# Shaping a minibinder against phosphoglycerate kinase

The target is phosphoglycerate kinase, a glycolytic enzyme, from Pseudomonadota; the sequence used may cover only one domain. The site is a surface of helices and loops bearing both charged and aromatic side chains.

Target sequence: MSVIKMTDLDLAGKRVFIRADLNVPVKDGKVTSDARIRASLPTIELALKQGAKVMVTSHLGRPTEGEYNEEFSLLPVVNYLKDKLSSPVRLVKDYLDGVEVAEGELVVLENVRFNKGEKKDDETLSKKYAALCDVFVMDAFGTAHRAQASTHGIGKFADVAVQVHCWLTNWKLWAKP

The binder has 63 residues and forms a helix and four strands.

Starting binder sequence: ELEERARETFRRLRRMGFDPEFEKDDDDDDEYFVFFDEGHDFWILLFFRDKGEYVVKVFRYRQ

The predicted pose of the binder on its target:
């Protein structure tokens, strides 16, 4: 994976796949804590402002791979983003073989854990993700320590891969009583 | 144990005068977040277990 800052890229007109951390608590179809979405917005907004064709996705909960489950749909996050962003926002469920995205549009790709092979970093799935985009952006701070198809494998096959987040420290001593 | 450590950190931040948020992550392994604002910075503390050890990763986002 190349070590390039996202701010150094010209994203205009490019297909941008952002792996964010949108695994937020949901109750009665509504986001009940938006802290992780708020942390993810700067990356999404940067790409949209440049006129990119933006796709964003995440895992949500622990669905069974290979099965759709409405309880774990990203729809509540889509509804949140519609209220926060001036750009058009929509959910796409069937995206593995391609998706059309307009410049300045935000498409939320349905929960990556519905896809069989996500957690085991499946190569075939990773290649399908990479084929969706010109630029892969890794911004999933909560899963940065896991090698999964949407967080790791995609970066092997994407034309350009960048990582947005970095941690400041590893505070083992902070965990003391 | 891990949850207790995360909740202790949350309470400590509250006693220090911050207004933190606490979240349990419902991923494959138990993981916990503590979020808080400090001036123009948004801090994320991620508590998880790596190879039997308790680890806390700290992220800072400038708002």

All structures and effects described here are model-based predictions, untested by experiment. Each mutant is made from, and compared with, the best design so far, called the incumbent. Changes always refer to binder residues. The starting design has no reliably modelled binding position.

## The binder's sheet and the target's S33

The first mutant is E21Y, in strand 1, where no contacts can yet be assigned to the glutamate. The change is predicted to be neutral. With tyrosine the binder still finds no settled position, and the starting design stays the incumbent.

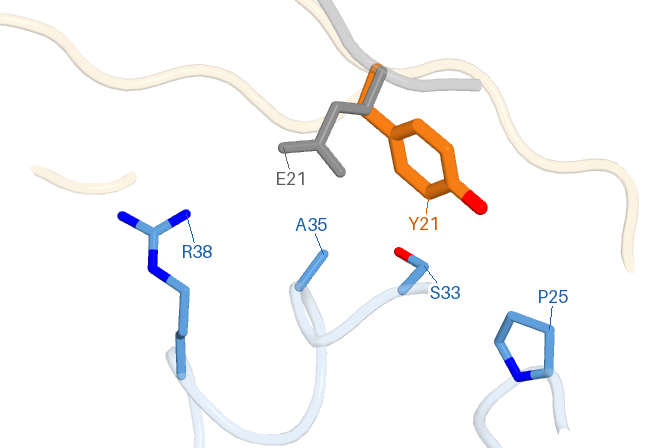
E21Y near target P25, S33, A35 and R38, with the old side chain gray, the new one orange and target residues blue. Dashes in these pictures mark polar contacts in a single prediction; the text follows the consensus of the predictions, so the two can differ.

Y54H puts a smaller, more polar ring in strand 4, replacing a tyrosine with no known partner. Computed binding is about the same, and the placement remains uncertain.

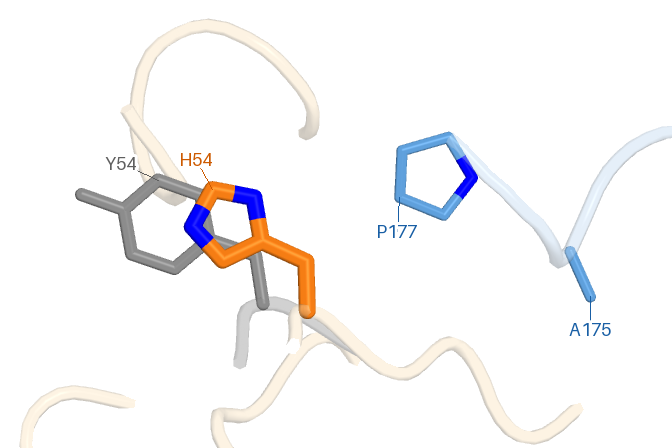
Y54H with target A175 and P177.

In strand 2, E31Y trades a glutamate, also without assignable contacts, for an aromatic ring. Predicted affinity holds level. The complex is still too poorly defined to reveal what this position prefers.

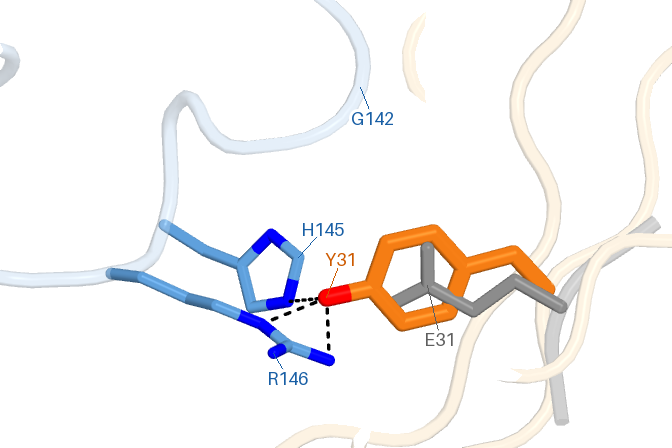
E31Y with target G142, H145 and R146.

E23Q turns an acid in strand 1, likewise with no established partner, into an amide. Predicted affinity rises, and this mutant becomes the incumbent. The binder now docks convincingly, with Q23 hydrogen-bonding to target S33 and R36. Glutamine can both donate and accept hydrogen bonds, which may help fix the sheet in place.

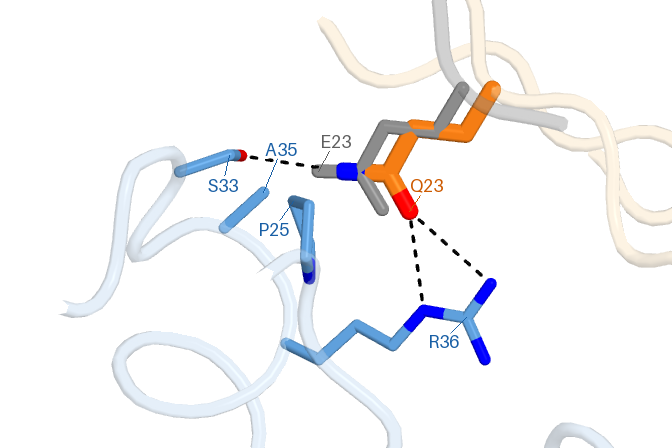
E23Q with target P25, S33, A35 and R36.

## Along the target's aromatic and helical surfaces

L45K alters a strand 3 leucine that lies against target W174. Computed binding goes down sharply, and the binder loses its defined position. A charged amine is probably costly where leucine offered the tryptophan a nonpolar surface.

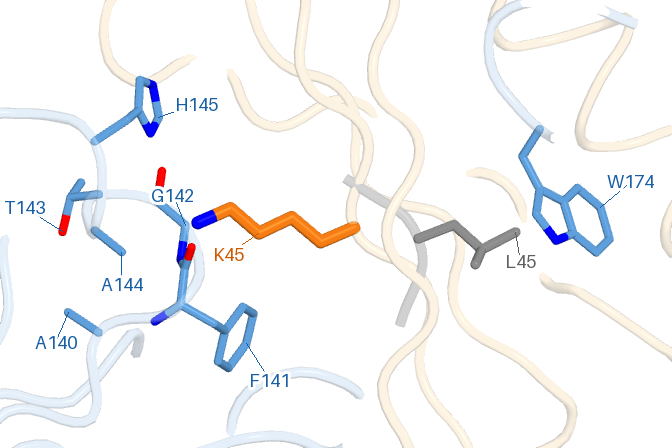
L45K, overlaid on the earlier design's pose, with target A140 through H145 and W174.

The binder's F59, in strand 4, rests on target F141 and C166. Replacing it in F59N is predicted to be tolerated, without displacing the incumbent. Asparagine keeps only the F141 contact, and binder F42 leaves target A39. Meanwhile binder L46 reaches target F141 and binder V58 reaches target W174, perhaps making up the difference.

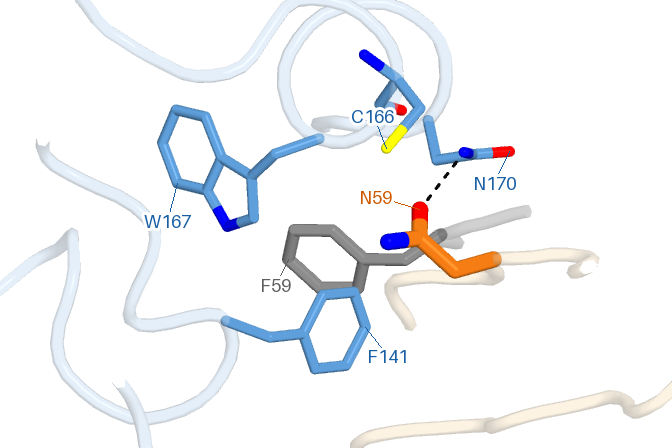
F59N with target F141, C166, W167 and N170.

E21Q revisits binder position 21, whose glutamate now hydrogen-bonds to target S33. Predicted affinity hardly moves. Glutamine preserves that bond, suggesting that a negative charge is not required here. E21 stays.

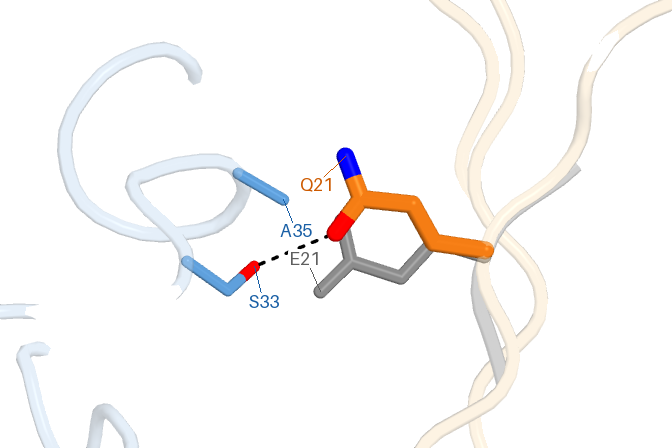
E21Q with target S33 and A35.

V56Y enlarges a strand 4 valine that only grazes target W171. The change is predicted to be neutral and is not kept. Tyrosine does pack against W171, but binder F59 loses target C166, so one contact may simply offset another.

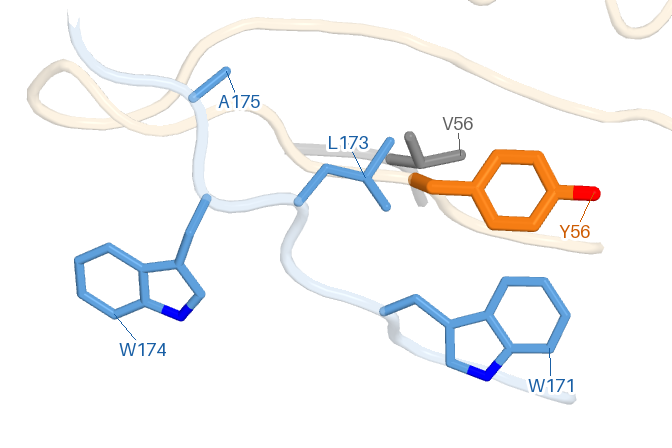
V56Y with target W171, L173, W174 and A175.

In strand 3, F42L shrinks a phenylalanine that covers target A35, R38 and A39. Predicted affinity is far lower, and no dependable docking position remains. In this incumbent, the broad ring may be needed to steady the binder on the target helix.

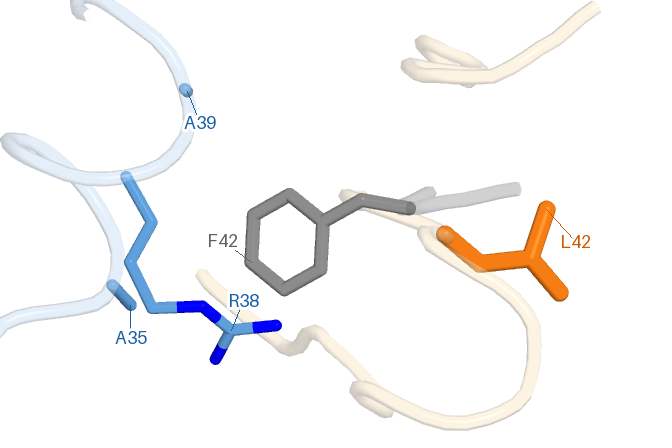
F42L, overlaid on the earlier design's pose, with target A35, R38 and A39.

## The acidic loop and the binder's helix

The binder's loop residue D27 forms salt bridges with target R113 and R146 and leans on R146. D27E lengthens it by one methylene group. Computed binding goes up markedly, making this the new incumbent.

Glutamate keeps the same partners, but its surroundings shift. Binder D28 switches its salt bridge from target K119 to R62, and binder Y61 packs against target D139. Binder D26 gives up a backbone hydrogen bond to target R62, and binder F59 leaves target C166. The extra reach may let the loop sit more comfortably, although the contacts alone do not explain so large a gain.

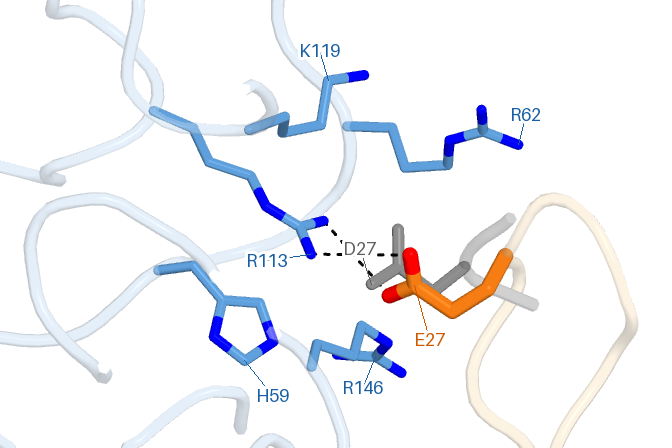
D27E with target H59, R62, R113, K119 and R146.

R5H changes an arginine in the binder's helix that has no lasting contact with the target. Predicted affinity is essentially unchanged, so R5 remains. Histidine meets target W174, a reminder that an added contact need not improve a design.

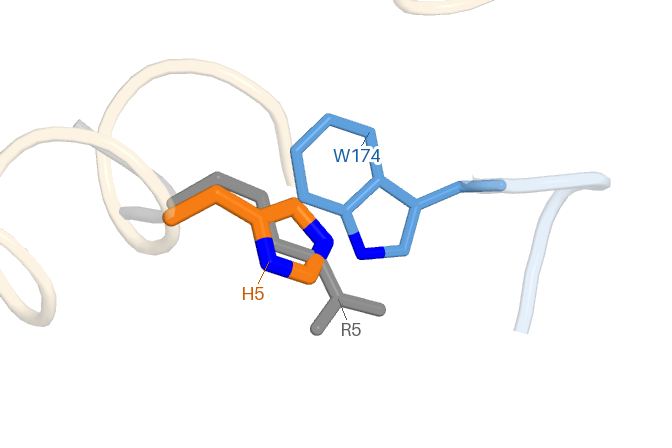
R5H with target W174.

## Around the target helix from A35 to P42

F35Y adds a hydroxyl to a strand 2 ring that packs against target A35, R36 and F141. The change is predicted to be severely damaging, and the binder no longer holds a clear position. This spot may have neither room nor a partner for a polar tip.

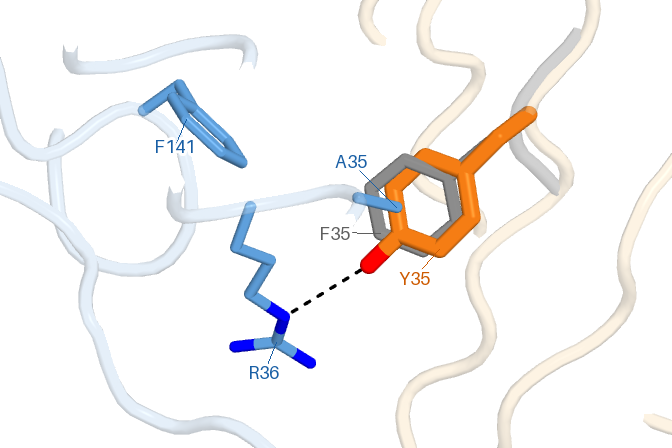
F35Y with target A35, R36 and F141.

The binder's Y61, in strand 4, touches target A39, D139 and F141 and hydrogen-bonds to D139. Y61V substitutes a much smaller side chain. Predicted affinity is higher, and the mutant takes over as incumbent. Valine gives up D139 and F141, keeps A39 and adds target P42. A compact nonpolar group seems to suit this helix face well enough to outweigh the lost hydrogen bond.

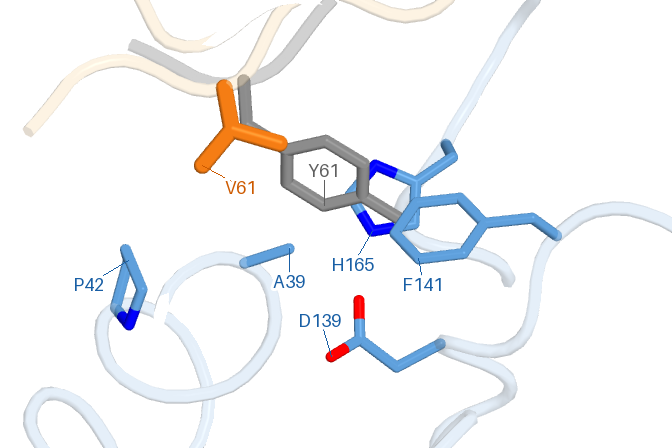
Y61V with target A39, P42, D139, F141 and H165.

## Between the target's loops and its helices

E27L removes the charge from the binder loop, where glutamate pairs with target R113 and lies against R146. Predicted affinity falls. Leucine instead packs on target H59 and G61, while binder residues 26 and 27 make backbone hydrogen bonds to target R62. These apparently cannot replace a polar link to R113, and E27 is retained.

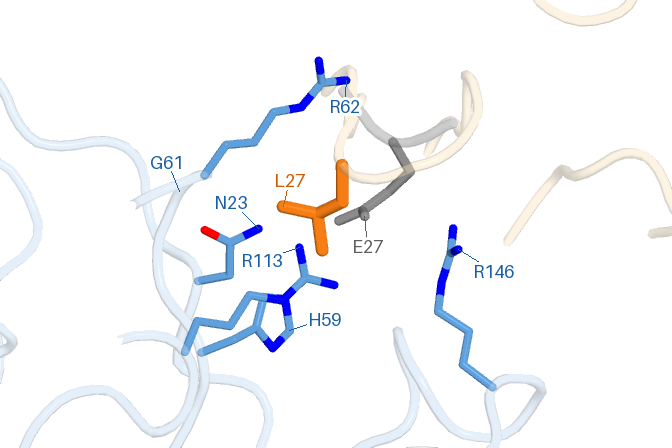
E27L with target N23, H59, G61, R62, R113 and R146.

F42L now goes into an incumbent carrying E23Q/D27E/Y61V, where the phenylalanine still covers target A35, R38 and A39. The change is predicted to be beneficial and is carried forward. Leucine keeps R38 and A39 but releases A35. Elsewhere, binder R12 gains a hydrogen bond to the backbone of target W174, and binder W43 packs against that tryptophan.

The same change was predicted to be very damaging earlier. D27E and Y61V have arrived since, and may anchor the binder well enough for a smaller residue to let it settle toward W174. These mutants cannot tell us which of the two matters.

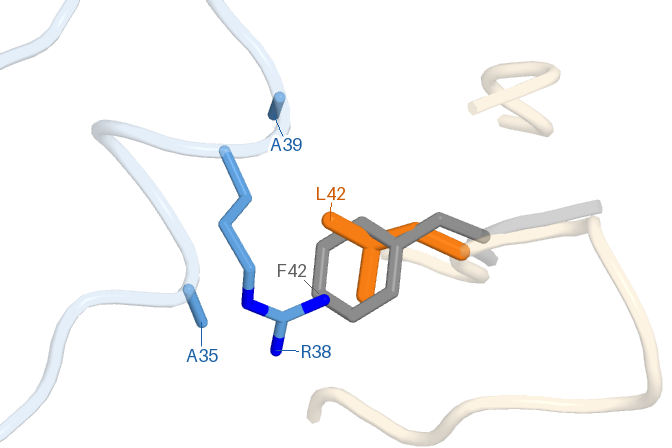
F42L with target A35, R38 and A39.

F35E places an acid where the binder's phenylalanine packs against target A35 and R36. Computed binding goes down steeply. Glutamate keeps A35 and forms a salt bridge with R36, but binder Q23 loses its hydrogen bond to that arginine and binder V61 leaves target P42. New packing elsewhere does not compensate. Together with F35Y, this suggests that the position needs a nonpolar side chain, even beside an arginine.

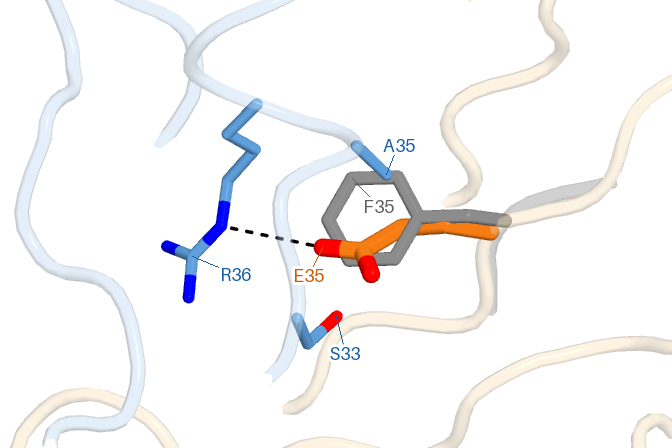
F35E with target S33, A35 and R36.

E21R reverses the charge of the binder glutamate that hydrogen-bonds to target S33. The change is predicted to be strongly deleterious. Arginine only brushes S33, binder Q23 also loses that serine, and binder R12 loses the target W174 backbone, though other contacts form with target N23 and W174. Since glutamine was tolerated, the likely problem is arginine's length or positive charge, which may shift the strand away from S33.

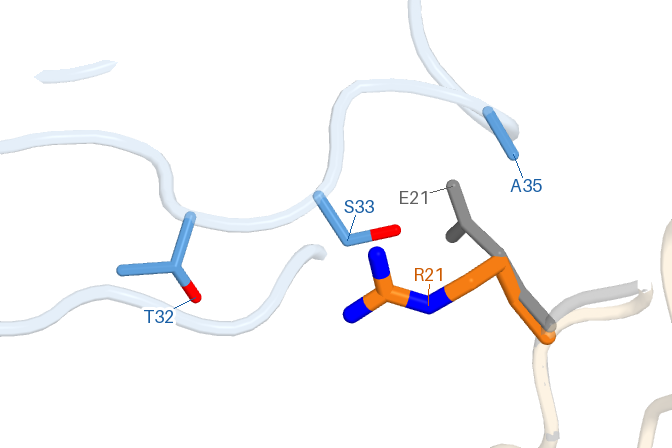
E21R with target T32, S33 and A35.

E27N puts a short amide in place of the binder glutamate that forms salt bridges with target R113 and R146 and packs on R146. The change is predicted to be tolerated, and the incumbent stands. Asparagine hydrogen-bonds to target H59 and R113. Binder D26 takes over the salt bridge to target R62, and binder D28 turns to target K119. A polar residue that still engages R113 can apparently suffice when neighbouring acids rearrange, though the contacts leave unclear why aspartate earlier trailed glutamate so badly.

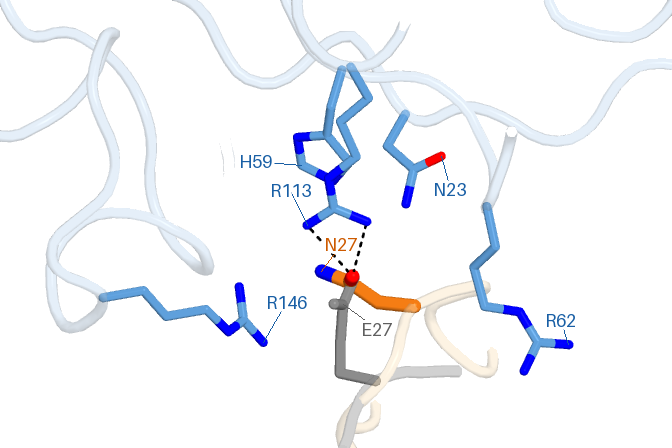
E27N with target N23, H59, R62, R113 and R146.

## The complete interface

The best design overall carries E23Q/D27E/F42L/Y61V. Its predicted affinity is far higher than that of the starting design, and its interface is modelled with confidence.

Final binder sequence: ELEERARETFRRLRRMGFDPEFQKDDEDDDEYFVFFDEGHDLWILLFFRDKGEYVVKVFRVRQ

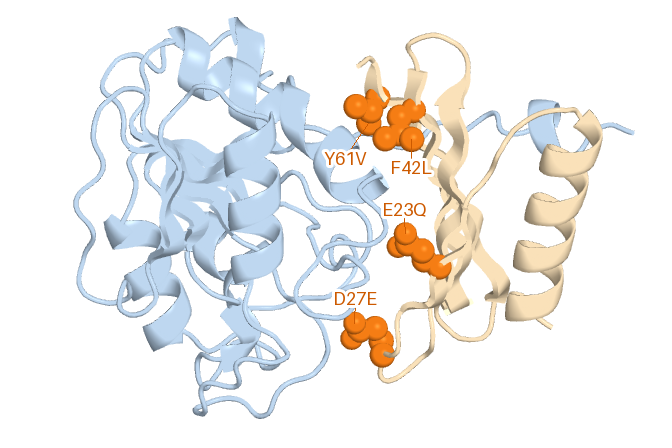
The whole final complex, with the target pale blue, the binder pale orange and side chains that differ from the start as orange spheres.

The predictions favor a nonpolar sheet face held in place by polar contacts. Binder F35 should remain phenylalanine against target A35 and R36, and L45 should stay nonpolar beside target W174. Binder F33, F36, W43, I44 and V58 also pack against the target's aromatic residues, though they were never varied. On the target helix around A39, valine is favored at binder position 61. Leucine is favored at 42, but only in the later, better-anchored design.

Among the polar contacts, the predictions favor glutamine at binder position 23 for target S33 and R36, and glutamate or glutamine at 21 for S33. At binder position 27 they favor glutamate facing target R113 and R146, with asparagine a comparable alternative in the final design. Extra packing from binder positions 5 and 56 brings no predicted gain. The changes to avoid in the binder are arginine at 21, leucine or a return to aspartate at 27, a hydroxyl or acid at 35, and lysine at 45.